Designing a minibinder against a DUF2383 domain-containing protein

The target is a DUF2383 domain-containing protein from Alphaproteobacteria, possibly a single domain of it. Its sequence is: MVTTVGTENSTEKLIENCILLEHDAIAAYETVIDRLESTEFRARLRDFRDDHLSHLDALKAIAGEHGVAVPESGDAKEMMTTGKIKLADFVGDDGTILRAMTTNEADTVSAYEHAVANDNLPAAMRPMVESALADERRHKDWMERNSTRG

The site is largely helical, with loops that include the target's N-terminal stretch. Our binder has 71 residues and starts as: SREEERALRALADRINRIANGPPGADRAEVERLAEEFLRRVEELRRAGSLSDEFTPFQVQRLLRRLFYAAR

The two are predicted to dock like this:
Amino acid sequence: MVTTVGTENSTEKLIENCILLEHDAIAAYETVIDRLESTEFRARLRDFRDDHLSHLDALKAIAGEHGVAVPESGDAKEMMTTGKIKLADFVGDDGTILRAMTTNEADTVSAYEHAVANDNLPAAMRPMVESALADERRHKDWMERNSTRG
Amino acid sequence: SREEERALRALADRINRIANGPPGADRAEVERLAEEFLRRVEELRRAGSLSDEFTPFQVQRLLRRLFYAAR
């Protein structure tokens, strides 16, 4: 696990990092969906991506309520480009894709587990965090089971 | 090697502290850390020694938060 999202010491940073996490989740799904050979897997991952879009919409509403600027998917990209930050393209078969996505969803589960226990979590945000955590556990379990099927 | 893997994890820990810390992180420091982190990731990947937790998605996830802290 590489990220510590969900452990922030301020409400503003917690909201920002959850939004960034959902942007990264959506981007990962959009990178891999059309690369899957299985039409069943493509359909399932589209459903999972749509769950992340719903999480993002809820987080943006919460950010607005708290006066927190909403990070967008393209934010930071200019600075990363200037620093010669070029991320490797993802290549792999369906099983490899699902294993990578299992890692992503496990990280997201940990983030929302931290968030639900964070003293800085706004009361208005708790229902969506609990719902998102359930979604992410379901995504992770499904991907894990299917990453080893031939 | 264990030393190389330990150094990568120490960089990741430092990057996480900045990414989760207050806004206004020093941009030059952020750029330097990102460059060093990626260099080490690539070295370990090419050597076949990179831990499975450092997928391209996880690297992107970490660095995006880092650069957002410098906005």

Every structure and binding outcome here is a computed prediction, and none comes from an experiment. Each variant makes one mutation in the parent sequence, meaning the best binder so far.

1. Q: How would you describe the impact of mutating asparagine 20 to histidine? A: Negative, the prediction says. In the binder's first helix, Asn20 hydrogen-bonds to target Thr4, including its backbone, and Asn17, and rests against Glu8. Histidine retains only hydrogen bonding to Thr4, and binder Ala19 loses its backbone bond to target Lys13. The compact amide probably fits this polar network better than a ring does.

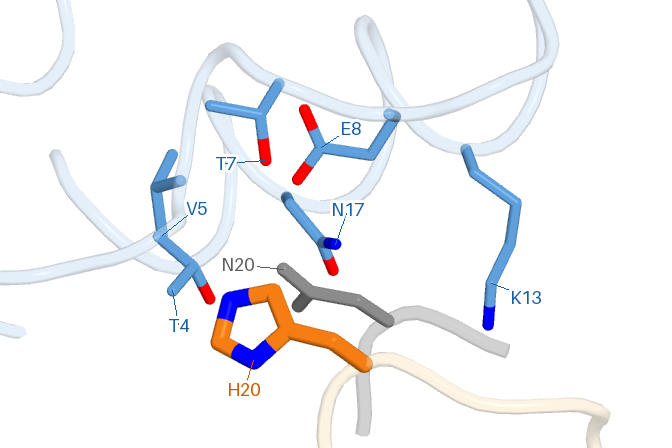
Asparagine 20 to histidine, with the old side chain gray, the new one orange and target residues, including Thr4 and Asn17, blue. Each close-up shows one of several predicted models, with close polar atoms joined by dashes; the text goes by what most predictions agree on, which may be fewer bonds.

2. Q: Say we change arginine 65 to glutamate. Gain, loss, or no real change in binding? A: A large predicted loss. From the binder's third helix, Arg65 lies against target Val5, Asn17 and Leu20. The variant cannot be placed reliably, so we can only infer that glutamate is too short, or that its charge suits this acid-bearing target helix poorly.

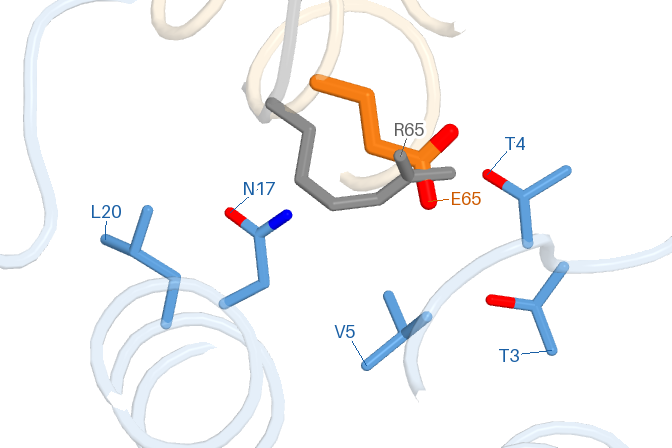
Arginine 65 to glutamate, near target Val5, Asn17 and Leu20.

3. Q: What is the net effect of altering phenylalanine 57 to aspartate? A: A large net loss in computed binding. Phe57, in the third helix, nestles among target Ala28, Thr31, Val32, Phe90, Ala100 and Asn104. No dependable pose emerges with aspartate, but burying a small charged group in this mostly nonpolar pocket would likely be costly.

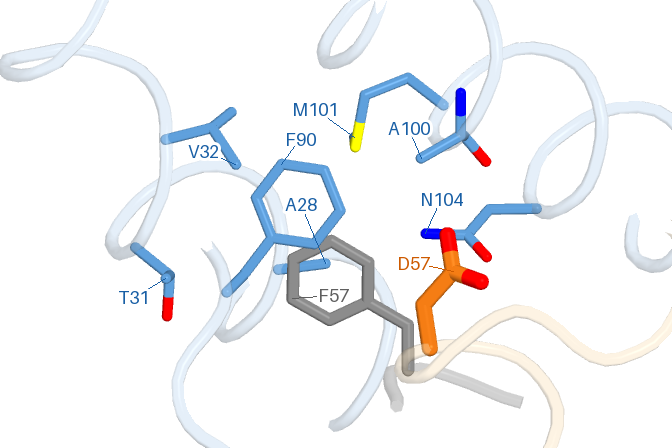
Phenylalanine 57 to aspartate, overlaid on the parent's pose among target Ala28, Val32 and Phe90.

4. Q: Will the target be bound less tightly after we mutate tyrosine 68 to arginine? A: Yes, far less tightly, by prediction. Late in the third helix, Tyr68 spans target Glu16, Leu20, Pro71 and Asp75. Acidic neighbours might seem to welcome arginine, but the broad ring may matter more than charge. The variant's placement is too uncertain to tell.

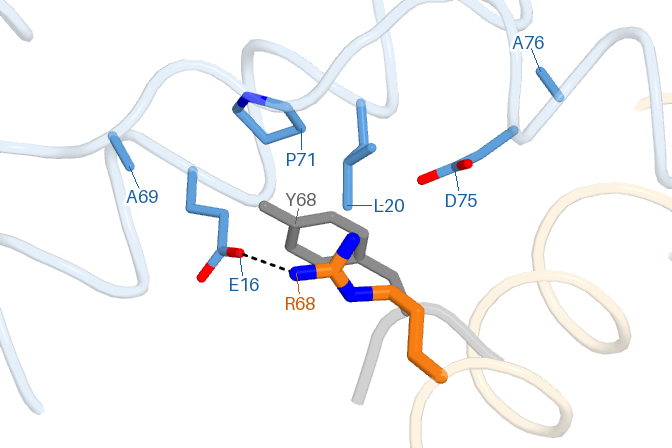
Tyrosine 68 to arginine, beside target Glu16, Leu20, Pro71 and Asp75.

5. Q: Does changing phenylalanine 67 to valine impair binding? A: Yes, modelled binding is impaired. Phe67, in the third helix, covers a greasy patch of target Met79, Met80 and Ile85. Valine meets target Ala76 and Met79 but gives up Met80 and Ile85, presumably for lack of reach.

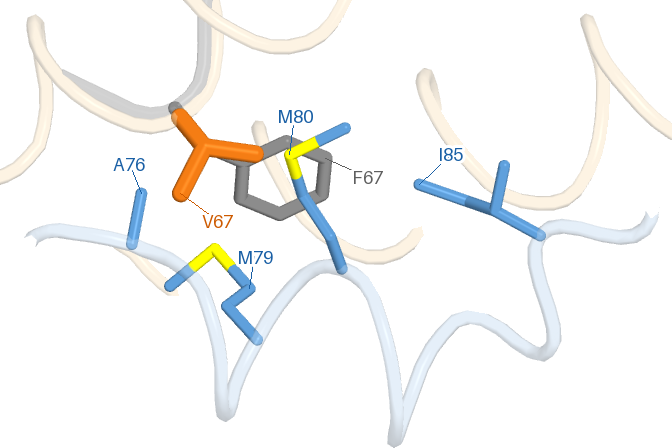
Phenylalanine 67 to valine, with target Ala76, Met79, Met80 and Ile85.

6. Q: What impact would you expect from tyrosine 68 to histidine? A: Negative, according to the prediction. Histidine still touches target Leu20 and Pro71, but no longer Glu16 or Asp75. An aromatic ring alone seems insufficient, and tyrosine's greater length may be what lets it cover the patch.

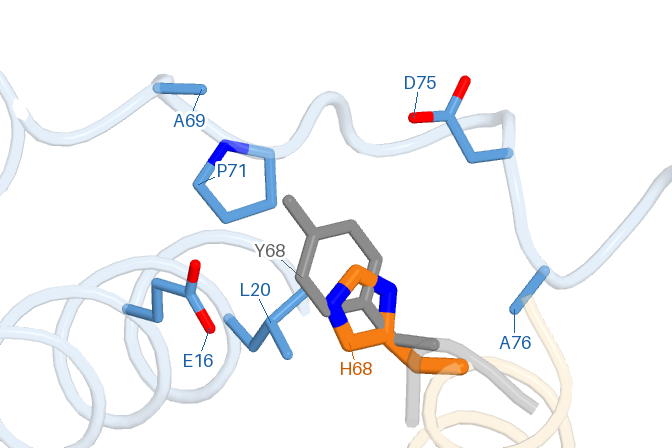
Tyrosine 68 to histidine, near target Glu16, Leu20, Pro71 and Asp75.

7. Q: Say we engineer arginine 64 to histidine. Gain, loss, or no real change? A: A predicted gain, and this variant becomes the parent sequence. In the third helix, Arg64 forms a salt bridge with target Asp24 and a hydrogen bond to the backbone of Ser73. Histidine trades these for a hydrogen bond to Asp24, while lying against both that residue and target Leu20. A compact polar ring may fit more easily than a long, flexible chain.

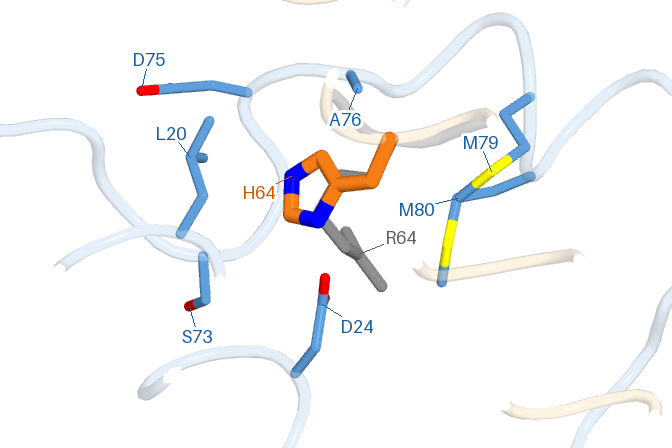
Arginine 64 to histidine, with target Leu20, Asp24 and Ser73.

8. Q: What is the net effect of taking phenylalanine 57 to leucine? A: A large net loss in predicted binding. Leucine keeps target Ala28, Phe90 and Asn104, but loses Val32, Leu87 and Ala100. Being hydrophobic is apparently not enough when part of the pocket goes unfilled.

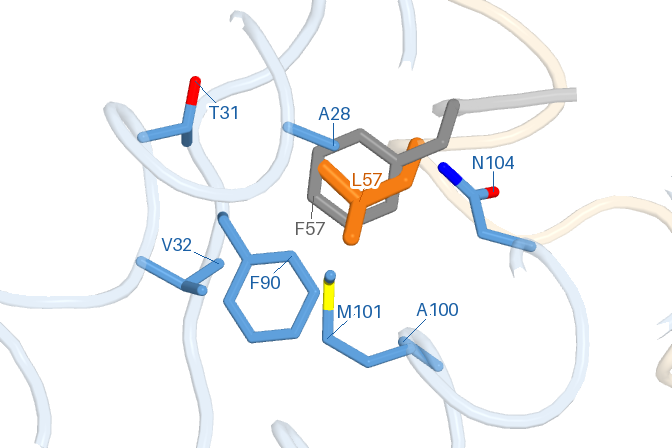
Phenylalanine 57 to leucine, among target Ala28, Val32, Phe90 and Ala100.

9. Q: Will the target be held less tightly after leucine 38 to valine? A: No, more tightly, as computed, and the mutation is carried forward. In the binder's second helix, Leu38 leans on target Lys84, whereas valine only grazes Ile85, Lys86 and Leu87. Meanwhile binder Arg27, Glu31 and Ala34 pick up target Met79, Gly83 and Ile85, respectively. The smaller side chain may let its whole helix settle against the target.

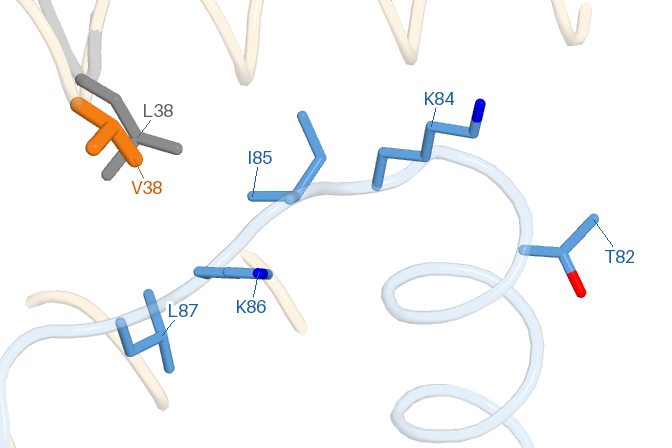
Leucine 38 to valine, beside target Lys84, Ile85, Lys86 and Leu87.

10. Q: Does mutating valine 38 to tryptophan impair binding? A: Yes, predicted binding weakens. Tryptophan merely brushes target Lys84, while binder Glu31, Ala34 and Leu63 lose target Gly83, Ile85 and Met80, respectively. This fits the idea that bulk here holds the second helix away.

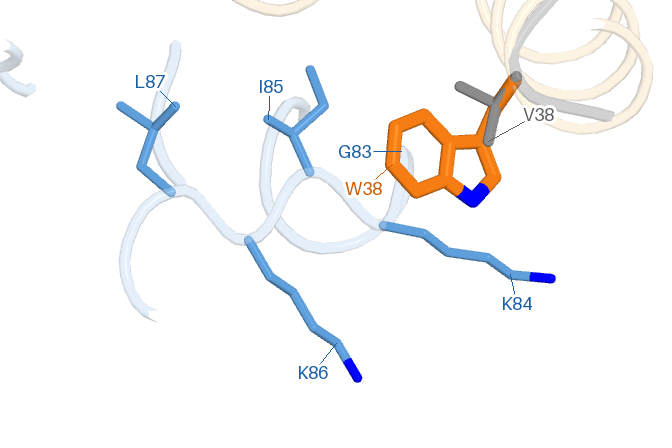
Valine 38 to tryptophan, beside target Gly83, Lys84 and Ile85.

11. Q: How would you describe the impact of phenylalanine 57 to isoleucine? A: Strongly negative, in the prediction. Isoleucine retains target Phe90 and Asn104 but leaves Ala28, Thr31, Val32 and Ala100, and binder Gln58 loses its hydrogen bond to target Asn104. As with leucine, a branched chain seems unable to stand in for the flat ring.

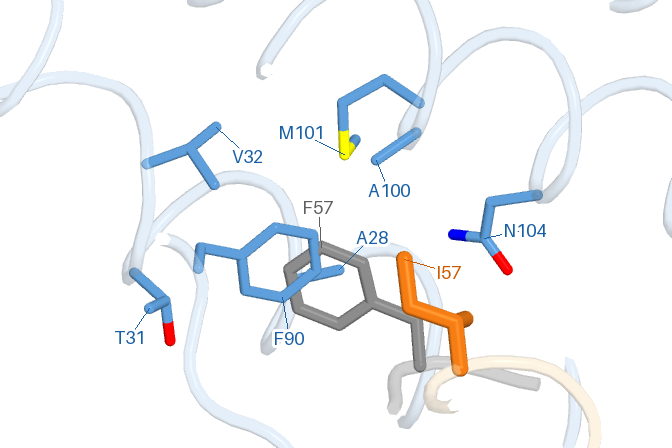
Phenylalanine 57 to isoleucine, among target Ala28, Val32, Phe90 and Asn104.

12. Q: Suppose we change phenylalanine 54 to tryptophan. Gain, loss, or no real change? A: A computed gain, so Trp54 joins the parent sequence. In the loop before the third helix, Phe54 has no lasting contact with the target. Tryptophan reaches target Met1, as does binder Gln58, and binder Thr55 meets target Ala100. The larger ring plausibly gives the target's N-terminus a surface to rest on.

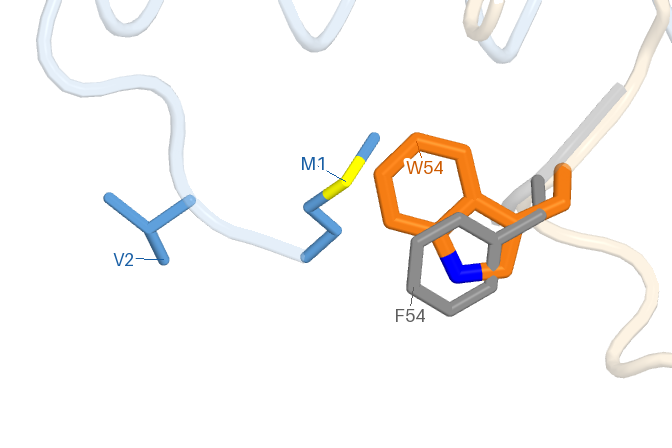
Phenylalanine 54 to tryptophan, near target Met1 and Val2.

13. Q: What is the net effect of altering tyrosine 68 to leucine? A: A net loss in modelled binding. Leucine keeps target Leu20 and adds Ala76, but forfeits Glu16, Pro71 and Asp75. It appears to serve part of the nonpolar centre while missing the polar edges.

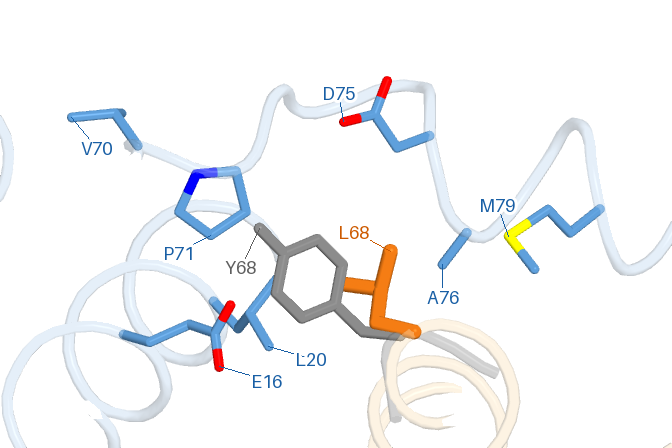
Tyrosine 68 to leucine, with target Leu20, Pro71 and Ala76.

14. Q: Will the target be bound less tightly after glutamate 53 to arginine? A: No, about equally tightly, by prediction, and the parent sequence keeps glutamate. Either side chain at this loop position touches target Met1, and arginine adds a hydrogen bond to its backbone. That a charge reversal matters so little suggests a tolerant position.

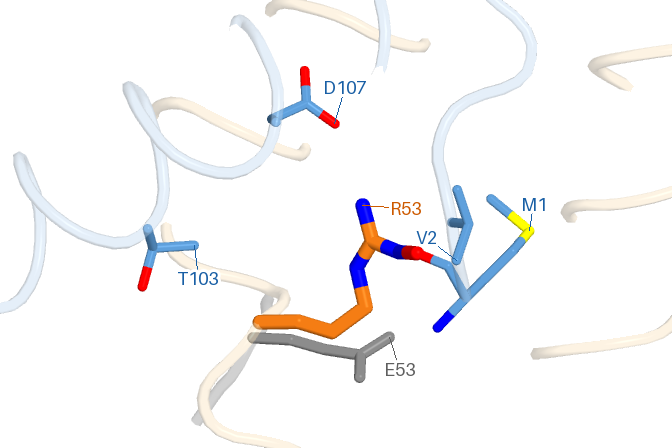
Glutamate 53 to arginine, near target Met1, Thr103 and Asp107.

15. Q: Does changing tyrosine 68 to isoleucine impair binding? A: Yes, predicted binding is greatly impaired. Like leucine, isoleucine touches target Leu20 and Ala76 and misses Glu16, Pro71 and Asp75. Its own contacts do not explain why it fares so poorly, though branching close to the backbone generally suits a helix less well.

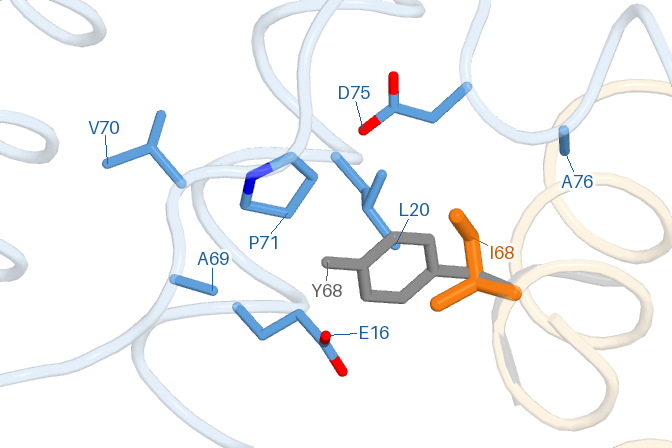
Tyrosine 68 to isoleucine, with target Leu20, Pro71 and Ala76.

16. Q: What impact would you expect from tryptophan 54 to threonine? A: Negative, as modelled. Threonine makes no persistent target contact, so the packing against target Met1 goes. Binder Glu53 also loses that methionine, and binder Thr55 loses target Ala100, supporting the inference that a large ring steadies this loop against the target.

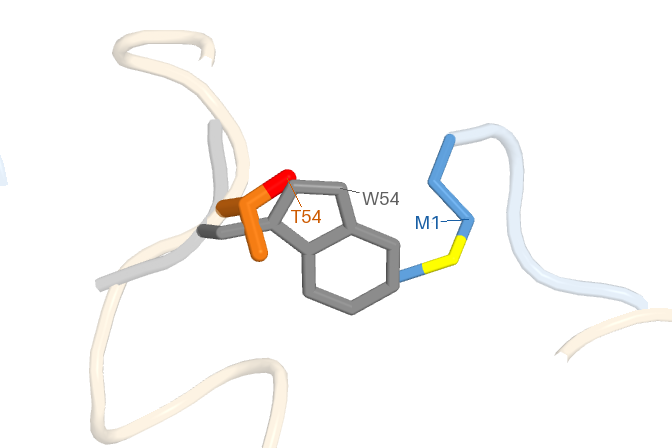
Tryptophan 54 to threonine, beside target Met1.

17. Q: Say we mutate tyrosine 68 to arginine in the present parent sequence. Gain, loss, or no real change? A: Again a large predicted loss. This time there is a pose to read: arginine touches target Leu20 and Pro71 but loses Glu16 and Asp75, forming a salt bridge with neither. Nearby opposite charges do not guarantee pairing.

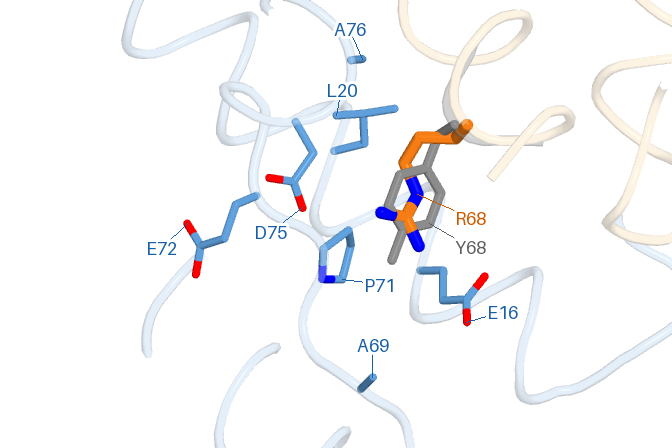
Tyrosine 68 to arginine, among target Glu16, Leu20, Pro71 and Asp75.

The best design combines arginine 64 to histidine, leucine 38 to valine and phenylalanine 54 to tryptophan. It is predicted to bind far better than the starting design, with a confidently modelled interface. Its sequence is: SREEERALRALADRINRIANGPPGADRAEVERLAEEFVRRVEELRRAGSLSDEWTPFQVQRLLHRLFYAAR

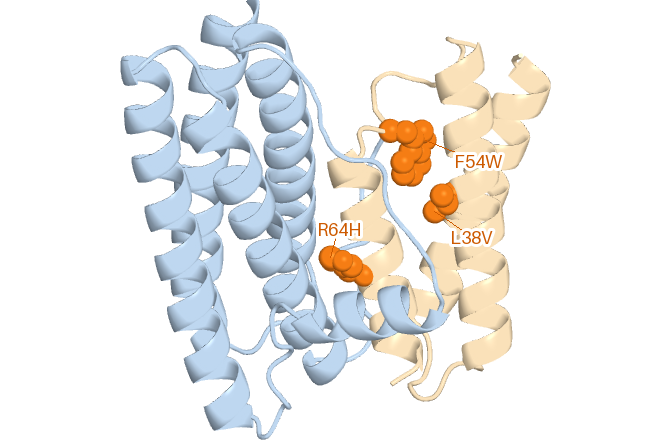
The final complex, with the target pale blue, the binder pale orange and side chains that differ from the start as orange spheres.

So what does this target want from a binder? The predictions favor an interface carried by the binder's third helix. Binder Phe57 fills the pocket around target Ala28, Val32 and Phe90, and binder Tyr68 stretches across target Leu20 and Pro71 to Glu16 and Asp75. Every replacement tried at either position does worse. Binder Phe67 suits the methionine-rich patch, arginine is strongly preferred to glutamate at binder position 65, and histidine is preferred to arginine at 64, opposite target Asp24.

Around that helix, the predictions favor a small amide at binder position 20, a small nonpolar side chain at 38 and a large ring at 54, while 53 accepts either charge. They argue against aliphatic or charged substitutes for the key aromatics, bulk at 38, and assuming that a salt bridge or an extra hydrogen bond must improve a design.